Client: The target is the molybdopterin synthase catalytic subunit from Pseudomonadota. Its site mixes greasy side chains with charges and exposed backbone, so a binder must cover the former while satisfying the latter.

Target: MTAVDRIEVCETPLDVAAEYTALQGNSGDGACALFVGSVRDFNAGSDVCGLALEHYPGMTEKSLQRIINDARDRWSLGRVTIVHRVGPMQINDEIVFVGVTSPHRQAAFAACQYIMDRLKTEAPFWKREAVADKSGNPSERWVEARASDAAEMEKWSAG

Starting 64-residue minibinder: HMSRDERHFESFIRVTIILRRNHDKLSEEEMIKIIEEYLGEFVSPEELEELKRKQVASADMDVY

Here is the predicted structure of the unmutated complex.
Amino acid sequence: MTAVDRIEVCETPLDVAAEYTALQGNSGDGACALFVGSVRDFNAGSDVCGLALEHYPGMTEKSLQRIINDARDRWSLGRVTIVHRVGPMQINDEIVFVGVTSPHRQAAFAACQYIMDRLKTEAPFWKREAVADKSGNPSERWVEARASDAAEMEKWSAG
Amino acid sequence: HMSRDERHFESFIRVTIILRRNHDKLSEEEMIKIIEEYLGEFVSPEELEELKRKQVASADMDVY
Repeated sequence: MTAVDRIEVCETPLDVAAEYTALQGNSGDGACALFVGSVRDFNAGSDVCGLALEHYPGMTEKSLQRIINDARDRWSLGRVTIVHRVGPMQINDEIVFVGVTSPHRQAAFAACQYIMDRLKTEAPFWKREAVADKSGNPSERWVEARASDAAEMEKWSAG
Repeated sequence: HMSRDERHFESFIRVTIILRRNHDKLSEEEMIKIIEEYLGEFVSPEELEELKRKQVASADMDVY
């Protein structure tokens, strides 16, 4: 069993099939447990069509790595993958993938649930509601989103 | 013995946990005081105001 941790926070759509395939191949790991979370219709108002997420770069990844490390202290695990999407998303878009392999099915299931529970409680993802335009696409009204501040700073960082 | 960066990280995670576990029991004003208490020493006043808005808005992360 080869211990491999994969953590990615990305703005691109998840490729769940590719992430599942990447978890395979350890001959000693007979179990693989997965969780995939998708954006649900959490506000049935007509103005909300999805979700926009930000995160705290550096701290996010450190928190996720600590969660994996703590899971490995509790269970015998092979490969562990956490991929989390940020940026604008629509209802039904995949937002998080957690995959865990282990020689033992109970360990794979328990660790997968533990990682998700800790992630939902501790990981510094921040939300803003996306407001649908007339085509049903997210609007650019994310007043609290500061990704534009990073882009504007790059514009002025001639160096 | 923890560095300042480690204390910042631990305080940030602690605030996140407190708010997400207790958002139904805390007013917005109480959440803001918790954020100030735990994070005020680690960030500029401007960043602190931004964190207050983000953390309060994200205390209820029931989106999936």

Consultant: Every structure and effect on binding here is computed rather than measured. The binder meets the site with helix 1, helix 3 and its C-terminal tail. Each step is compared with the parent, the best design so far.

Client: Does S58D make the binder bind better?

Consultant: No, predicted binding is worse. Ser58 on helix 3 hydrogen-bonds to the backbone of target Lys127. Aspartate still touches target Trp126 but loses that bond, and binder Met61 loses its backbone bond to target Lys120.

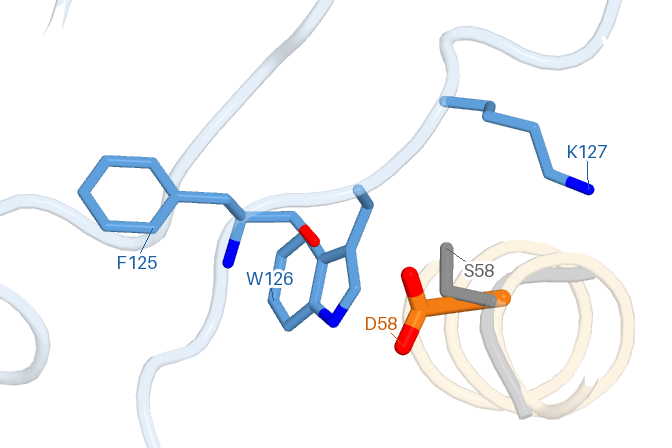
S58D near target Trp126 and Lys127, with the parent overlaid on the new pose, the old side chain gray, the new orange and target residues blue. These views use one predicted model apiece and draw its polar contacts as dashes; the text counts only contacts that most of the models share.

Client: If we swap in F9M, does the hold change?

Consultant: Yes, the modelled hold weakens. Phe9 on helix 1 lies against target Lys62, Ser63 and Arg66. Methionine reaches target Met59 and keeps Lys62, but leaves the other two.

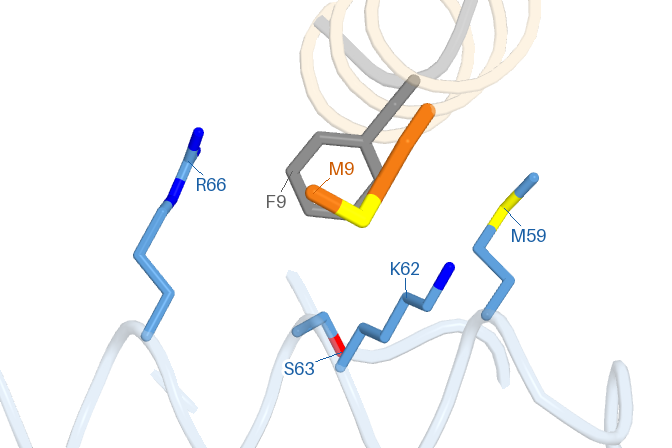
F9M beside target Met59, Lys62, Ser63 and Arg66.

Client: E47R: keep or toss?

Consultant: Keep; predicted binding improves, making this the parent. Glu47 on helix 3 has no steady partner, whereas arginine grazes target Tyr56 and Glu152, so reversing the charge near an acid plausibly helps. Meanwhile binder His8 trades target Met59 for Lys155 and Trp156, and binder Phe9 also reaches that tryptophan.

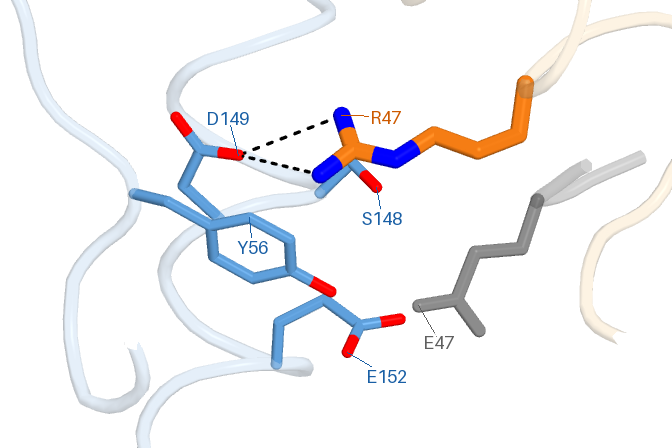
E47R near target Tyr56, Asp149 and Glu152.

Client: Does I17V improve binding?

Consultant: No, predicted binding stays about the same, and the parent stands. Both side chains rest against target Thr121 and Glu122 from helix 1, so isoleucine's extra carbon seems dispensable.

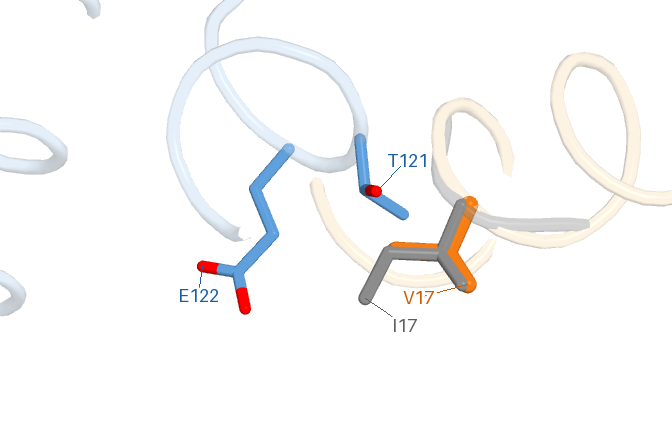
I17V beside target Thr121 and Glu122.

Client: With R47W, does the binder hold on differently?

Consultant: Yes, it is predicted to lose grip. Tryptophan settles against target Tyr56 and Trp126, but the touch on Glu152 goes. The pose shifts, and helix 1 loses target Lys155 and Trp156. The added packing apparently fails to compensate.

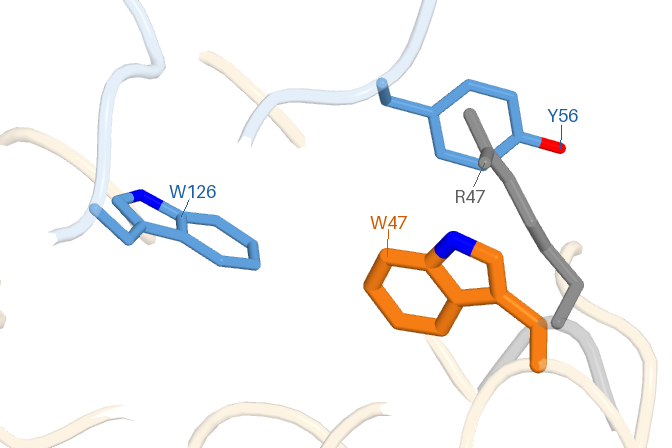
R47W near target Tyr56 and Trp126, with the parent overlaid on the new pose.

Client: Keep or toss I13L?

Consultant: Toss; computed binding worsens. Either isomer on helix 1 touches target Glu122, so the contacts leave this unexplained.

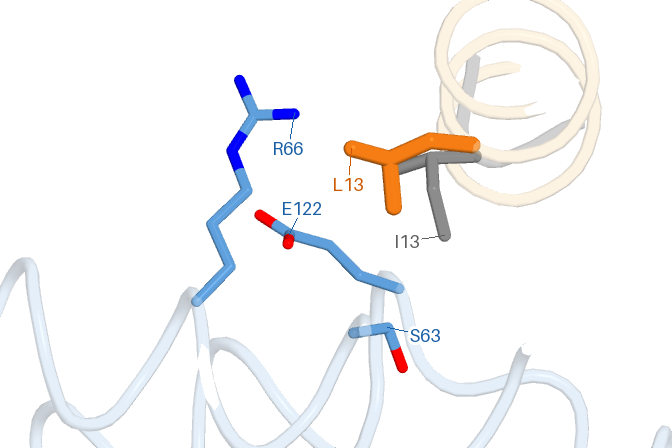
I13L near target Ser63, Arg66 and Glu122.

Client: Does E49D/E50F/R53Y bind better?

Consultant: No, it is predicted to bind far worse, and cannot be placed reliably. None of the three original helix 3 residues has a steady target contact, so the cause is unclear and no single mutation can be blamed.

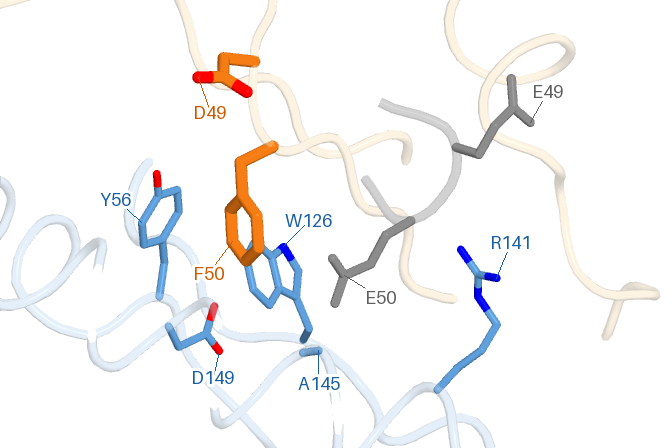
E49D and E50F, laid onto the parent's pose, near target Tyr56, Trp126 and Arg141.

Client: Would E10S alter the hold?

Consultant: Yes, the predicted hold drops sharply, with no dependable pose. Glu10 on helix 1 forms a salt bridge with target Arg66, which a short, neutral serine presumably cannot replace.

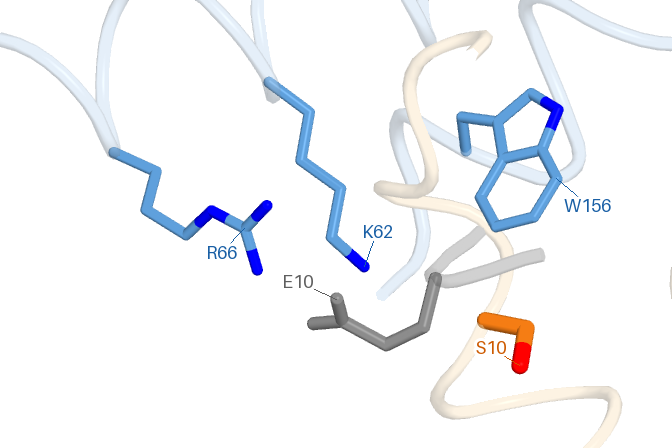
E10S, laid onto the parent's pose, near target Lys62 and Arg66.

Client: F12L: keep or toss, binding-wise?

Consultant: Toss; expected binding is much worse and the pose uncertain. Phe12 on helix 1 nestles among target Tyr56, Met59, Pro124 and Trp126. Leucine is also greasy, but probably lacks the breadth to span that patch.

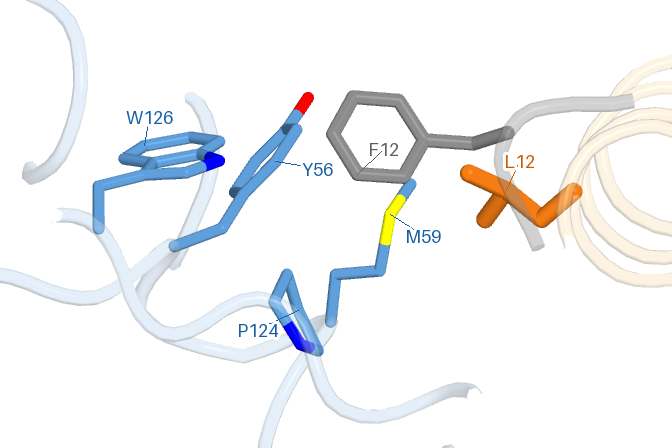
F12L, laid onto the parent's pose, among target Tyr56, Met59, Pro124 and Trp126.

Client: Does R47K strengthen binding?

Consultant: No, it is predicted to be about equal, so Arg47 stays. Lysine lies along target Tyr56 and forms a salt bridge with Glu152, supporting the inference that positive charge is what counts here.

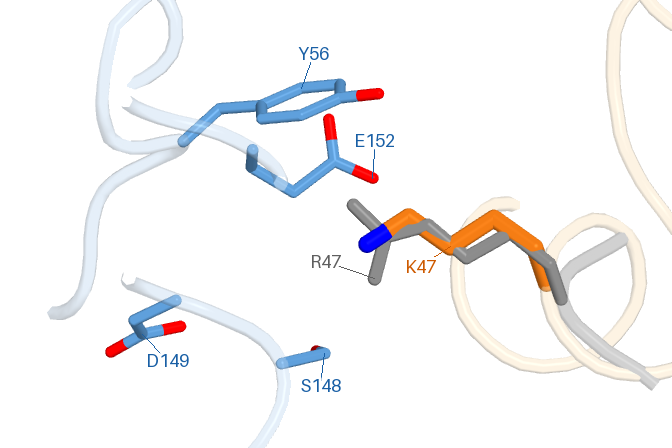
R47K near target Tyr56 and Glu152.

Client: If we swap in S58L, is the grip any different?

Consultant: Yes, the modelled grip is far weaker. Like aspartate, leucine loses the bond to the backbone of target Lys127. Binder Leu51 also leaves target Trp126, though binder Asp60 gains a salt bridge to Lys127. Both replacements suggest that a small hydroxyl suits this spot.

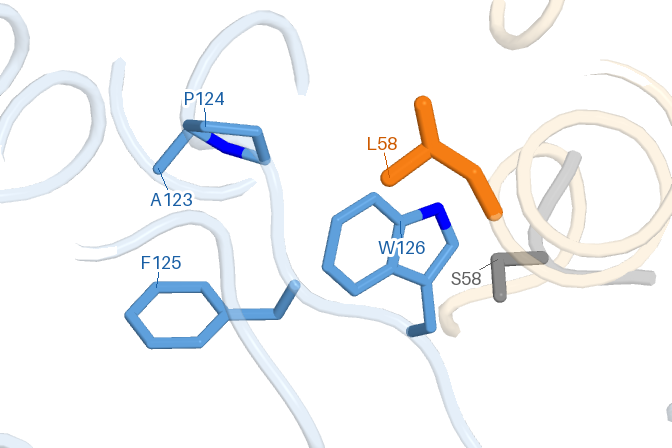
S58L near target Pro124, Phe125 and Trp126, with the parent overlaid on the new pose.

Client: Is E50W one to keep or toss?

Consultant: Either; predicted binding is essentially unaffected, so the parent retains Glu50. That glutamate has no steady partner, while tryptophan meets target Tyr56 and Trp126. Extra contact need not bring a gain.

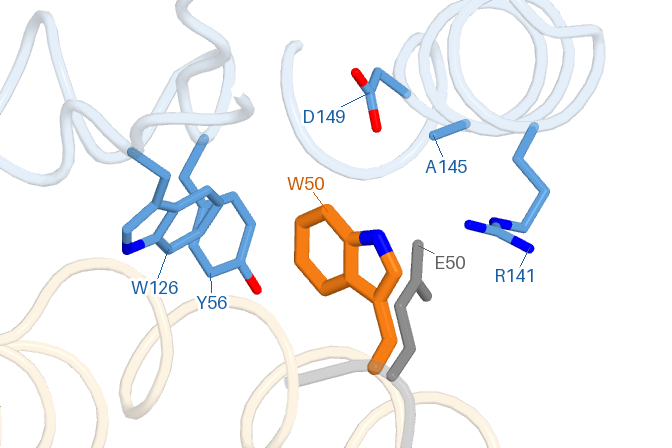
E50W near target Tyr56, Trp126 and Arg141.

Client: Does F9L help binding?

Consultant: No, predicted binding is far worse, and no trustworthy pose emerges. The parent's Phe9 spans target Met59, Lys62, Ser63, Arg66 and Trp156, a surface that probably fits a flat ring better than a branched chain.

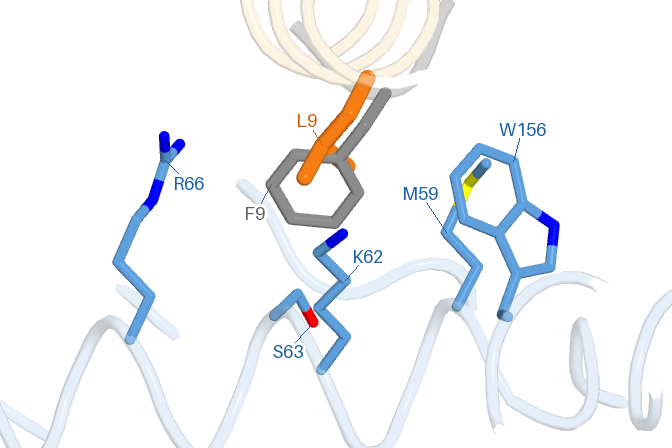
F9L, laid onto the parent's pose, near target Met59, Lys62, Arg66 and Trp156.

Client: Does the Y64D variant hold on differently?

Consultant: Yes, its computed hold is much poorer and its placement unresolved. Tyr64 ends the tail against target Phe35, Gly37, Ile95, Val96, Met116 and Lys120. A small, charged aspartate is likely ill suited to that largely nonpolar pocket.

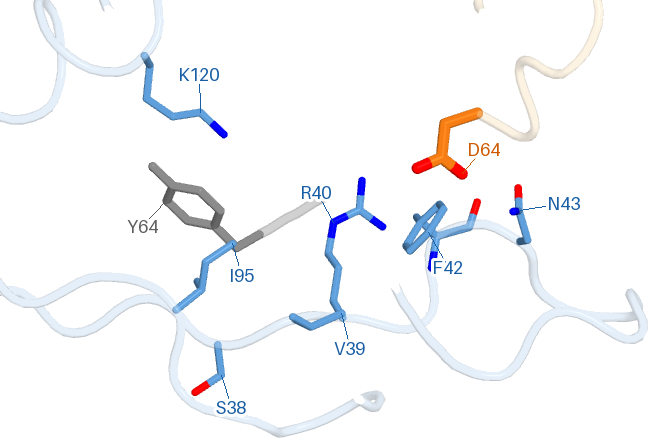
Y64D, laid onto the parent's pose, near target Arg40, Ile95 and Lys120.

Client: H8Y: keep or toss?

Consultant: Keep; predicted binding improves, and this becomes the parent. His8 on helix 1 hydrogen-bonds to target Lys155 and touches Trp156. Tyrosine instead lies against target Tyr56 and Met59 and hydrogen-bonds to Tyr56, plausibly extending the aromatic cluster around binder Phe12.

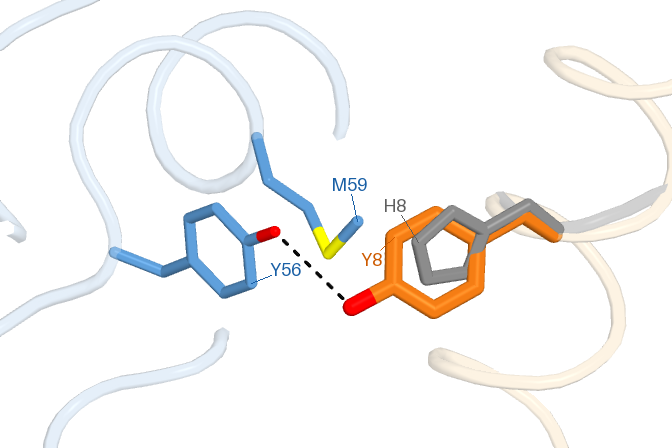
H8Y beside target Tyr56 and Met59, with the previous parent overlaid on the new pose.

Client: Does D5E make it bind better?

Consultant: No, predicted binding falls steeply. Neither acid has a steady target contact from helix 1, yet the pose shifts: binder Tyr8 leaves target Tyr56, and binder Lys54 loses its salt bridge to target Glu54. Why one extra methylene does this is unclear.

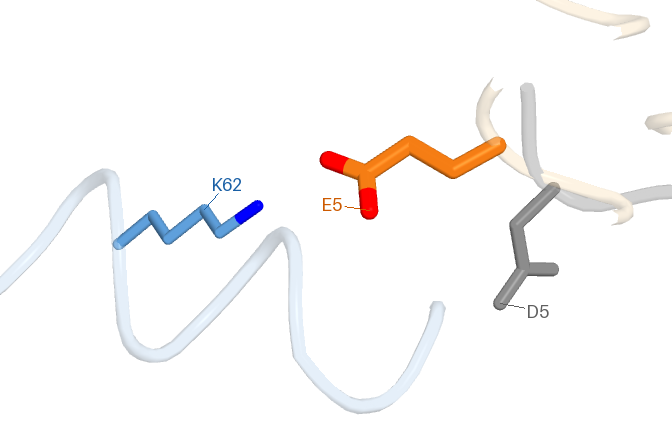
D5E near target Lys62, with the parent overlaid on the new pose.

Client: Would swapping in F9I change the hold?

Consultant: Yes, it is expected to weaken greatly, with no reliable pose. Like leucine, isoleucine apparently cannot reproduce the ring's fit across target Met59, Lys62, Ser63 and Arg66.

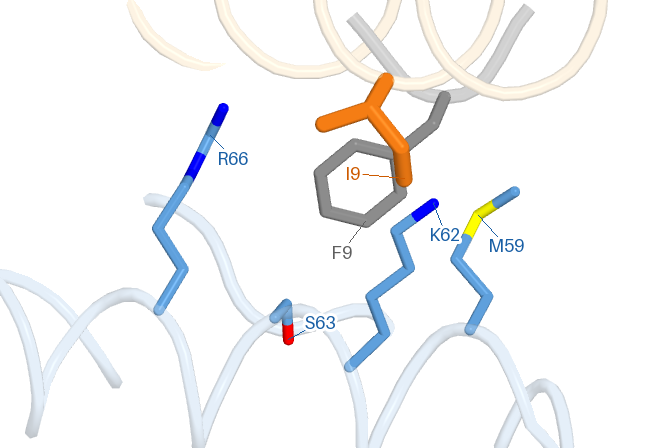
F9I, laid onto the parent's pose, near target Met59, Lys62, Ser63 and Arg66.

Client: And F9E, keep or toss?

Consultant: Toss; modelled binding worsens. Glutamate gains a salt bridge to target Lys62, but the ring's packing disappears, as does the bridge from binder Glu10 to target Arg66. Covering the carbon stems of these basic residues seems worth more than adding another opposite charge.

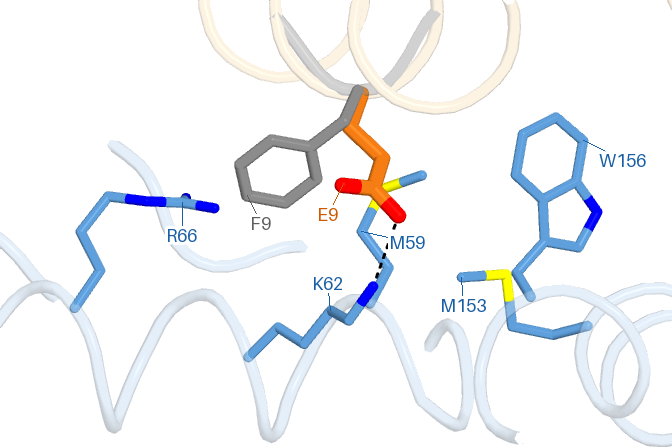
F9E near target Met59, Lys62 and Arg66, with the parent overlaid on the new pose.

Client: Does T16N/Q55M/M61F improve binding?

Consultant: Yes, predicted binding goes up, and all three mutations are kept. On helix 1, Thr16 only touches target Glu122, whereas asparagine hydrogen-bonds to its backbone. On helix 3, Met55 brushes target Trp126 just as glutamine does. In the tail, Phe61 gives up Met61's backbone bond to target Lys120, retains Phe125 and Lys127, and adds Leu53.

Elsewhere, binder Tyr64 gains a hydrogen bond to target His84, binder Val63 exchanges target Arg40 and Phe42 for Lys127, and binder Phe12 leaves target Trp126. The asparagine bond and the larger ring may both help, but their effects cannot be separated.

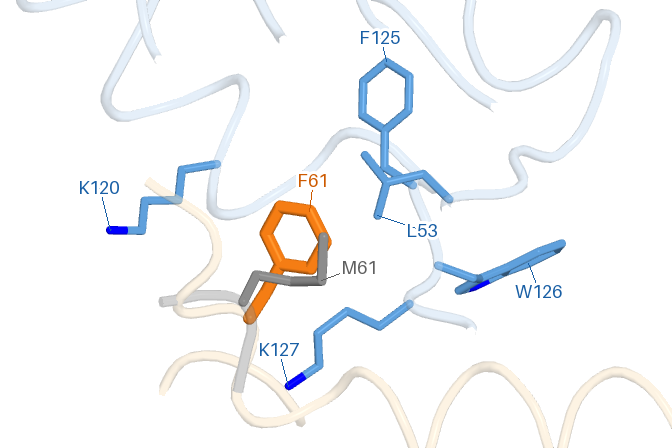
M61F among target Leu53, Lys120, Phe125 and Lys127.

Client: Which design comes out best overall?

Consultant: The one carrying H8Y/T16N/E47R/Q55M/M61F. It is predicted to bind far better than the start, with a confidently modelled interface.

Its sequence: HMSRDERYFESFIRVNIILRRNHDKLSEEEMIKIIEEYLGEFVSPERLEELKRKMVASADFDVY

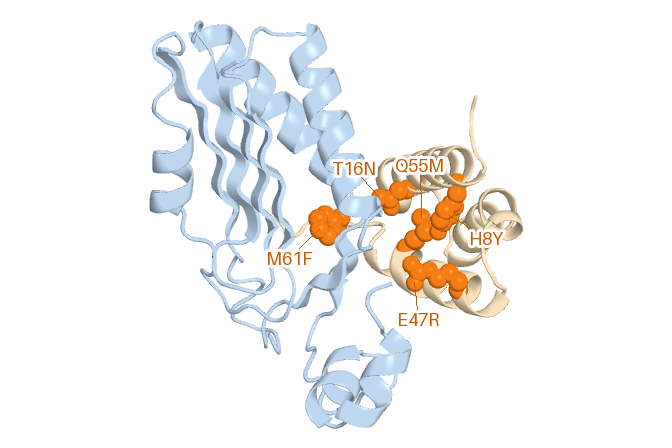
The final complex, with the target pale blue, the binder pale orange and the side chains that differ from the start as orange spheres.

Client: So what does this target want from a binder?

Consultant: On helix 1, the predictions favor aromatic rings: Tyr8, Phe9 and Phe12, gathered around target Met59. Beside them they favor Glu10, pairing with target Arg66, and isoleucine over leucine at position 13. Binder Asn16 and Arg20 bond to exposed target backbone, though neither is tested alone.

On helix 3, they favor a positive charge at position 47 and a small serine at 58, while binder Leu51 and Lys54 cover target Trp126. In the tail, they favor Tyr64 in its nonpolar pocket, with Phe61 supported only as part of a combination.

They argue against replacing the rings at binder positions 9 and 12, neutralizing 10, enlarging 58, or putting tryptophan at 47 or aspartate at 64. Even binder residues without steady contacts, such as Asp5, should not be assumed free to change.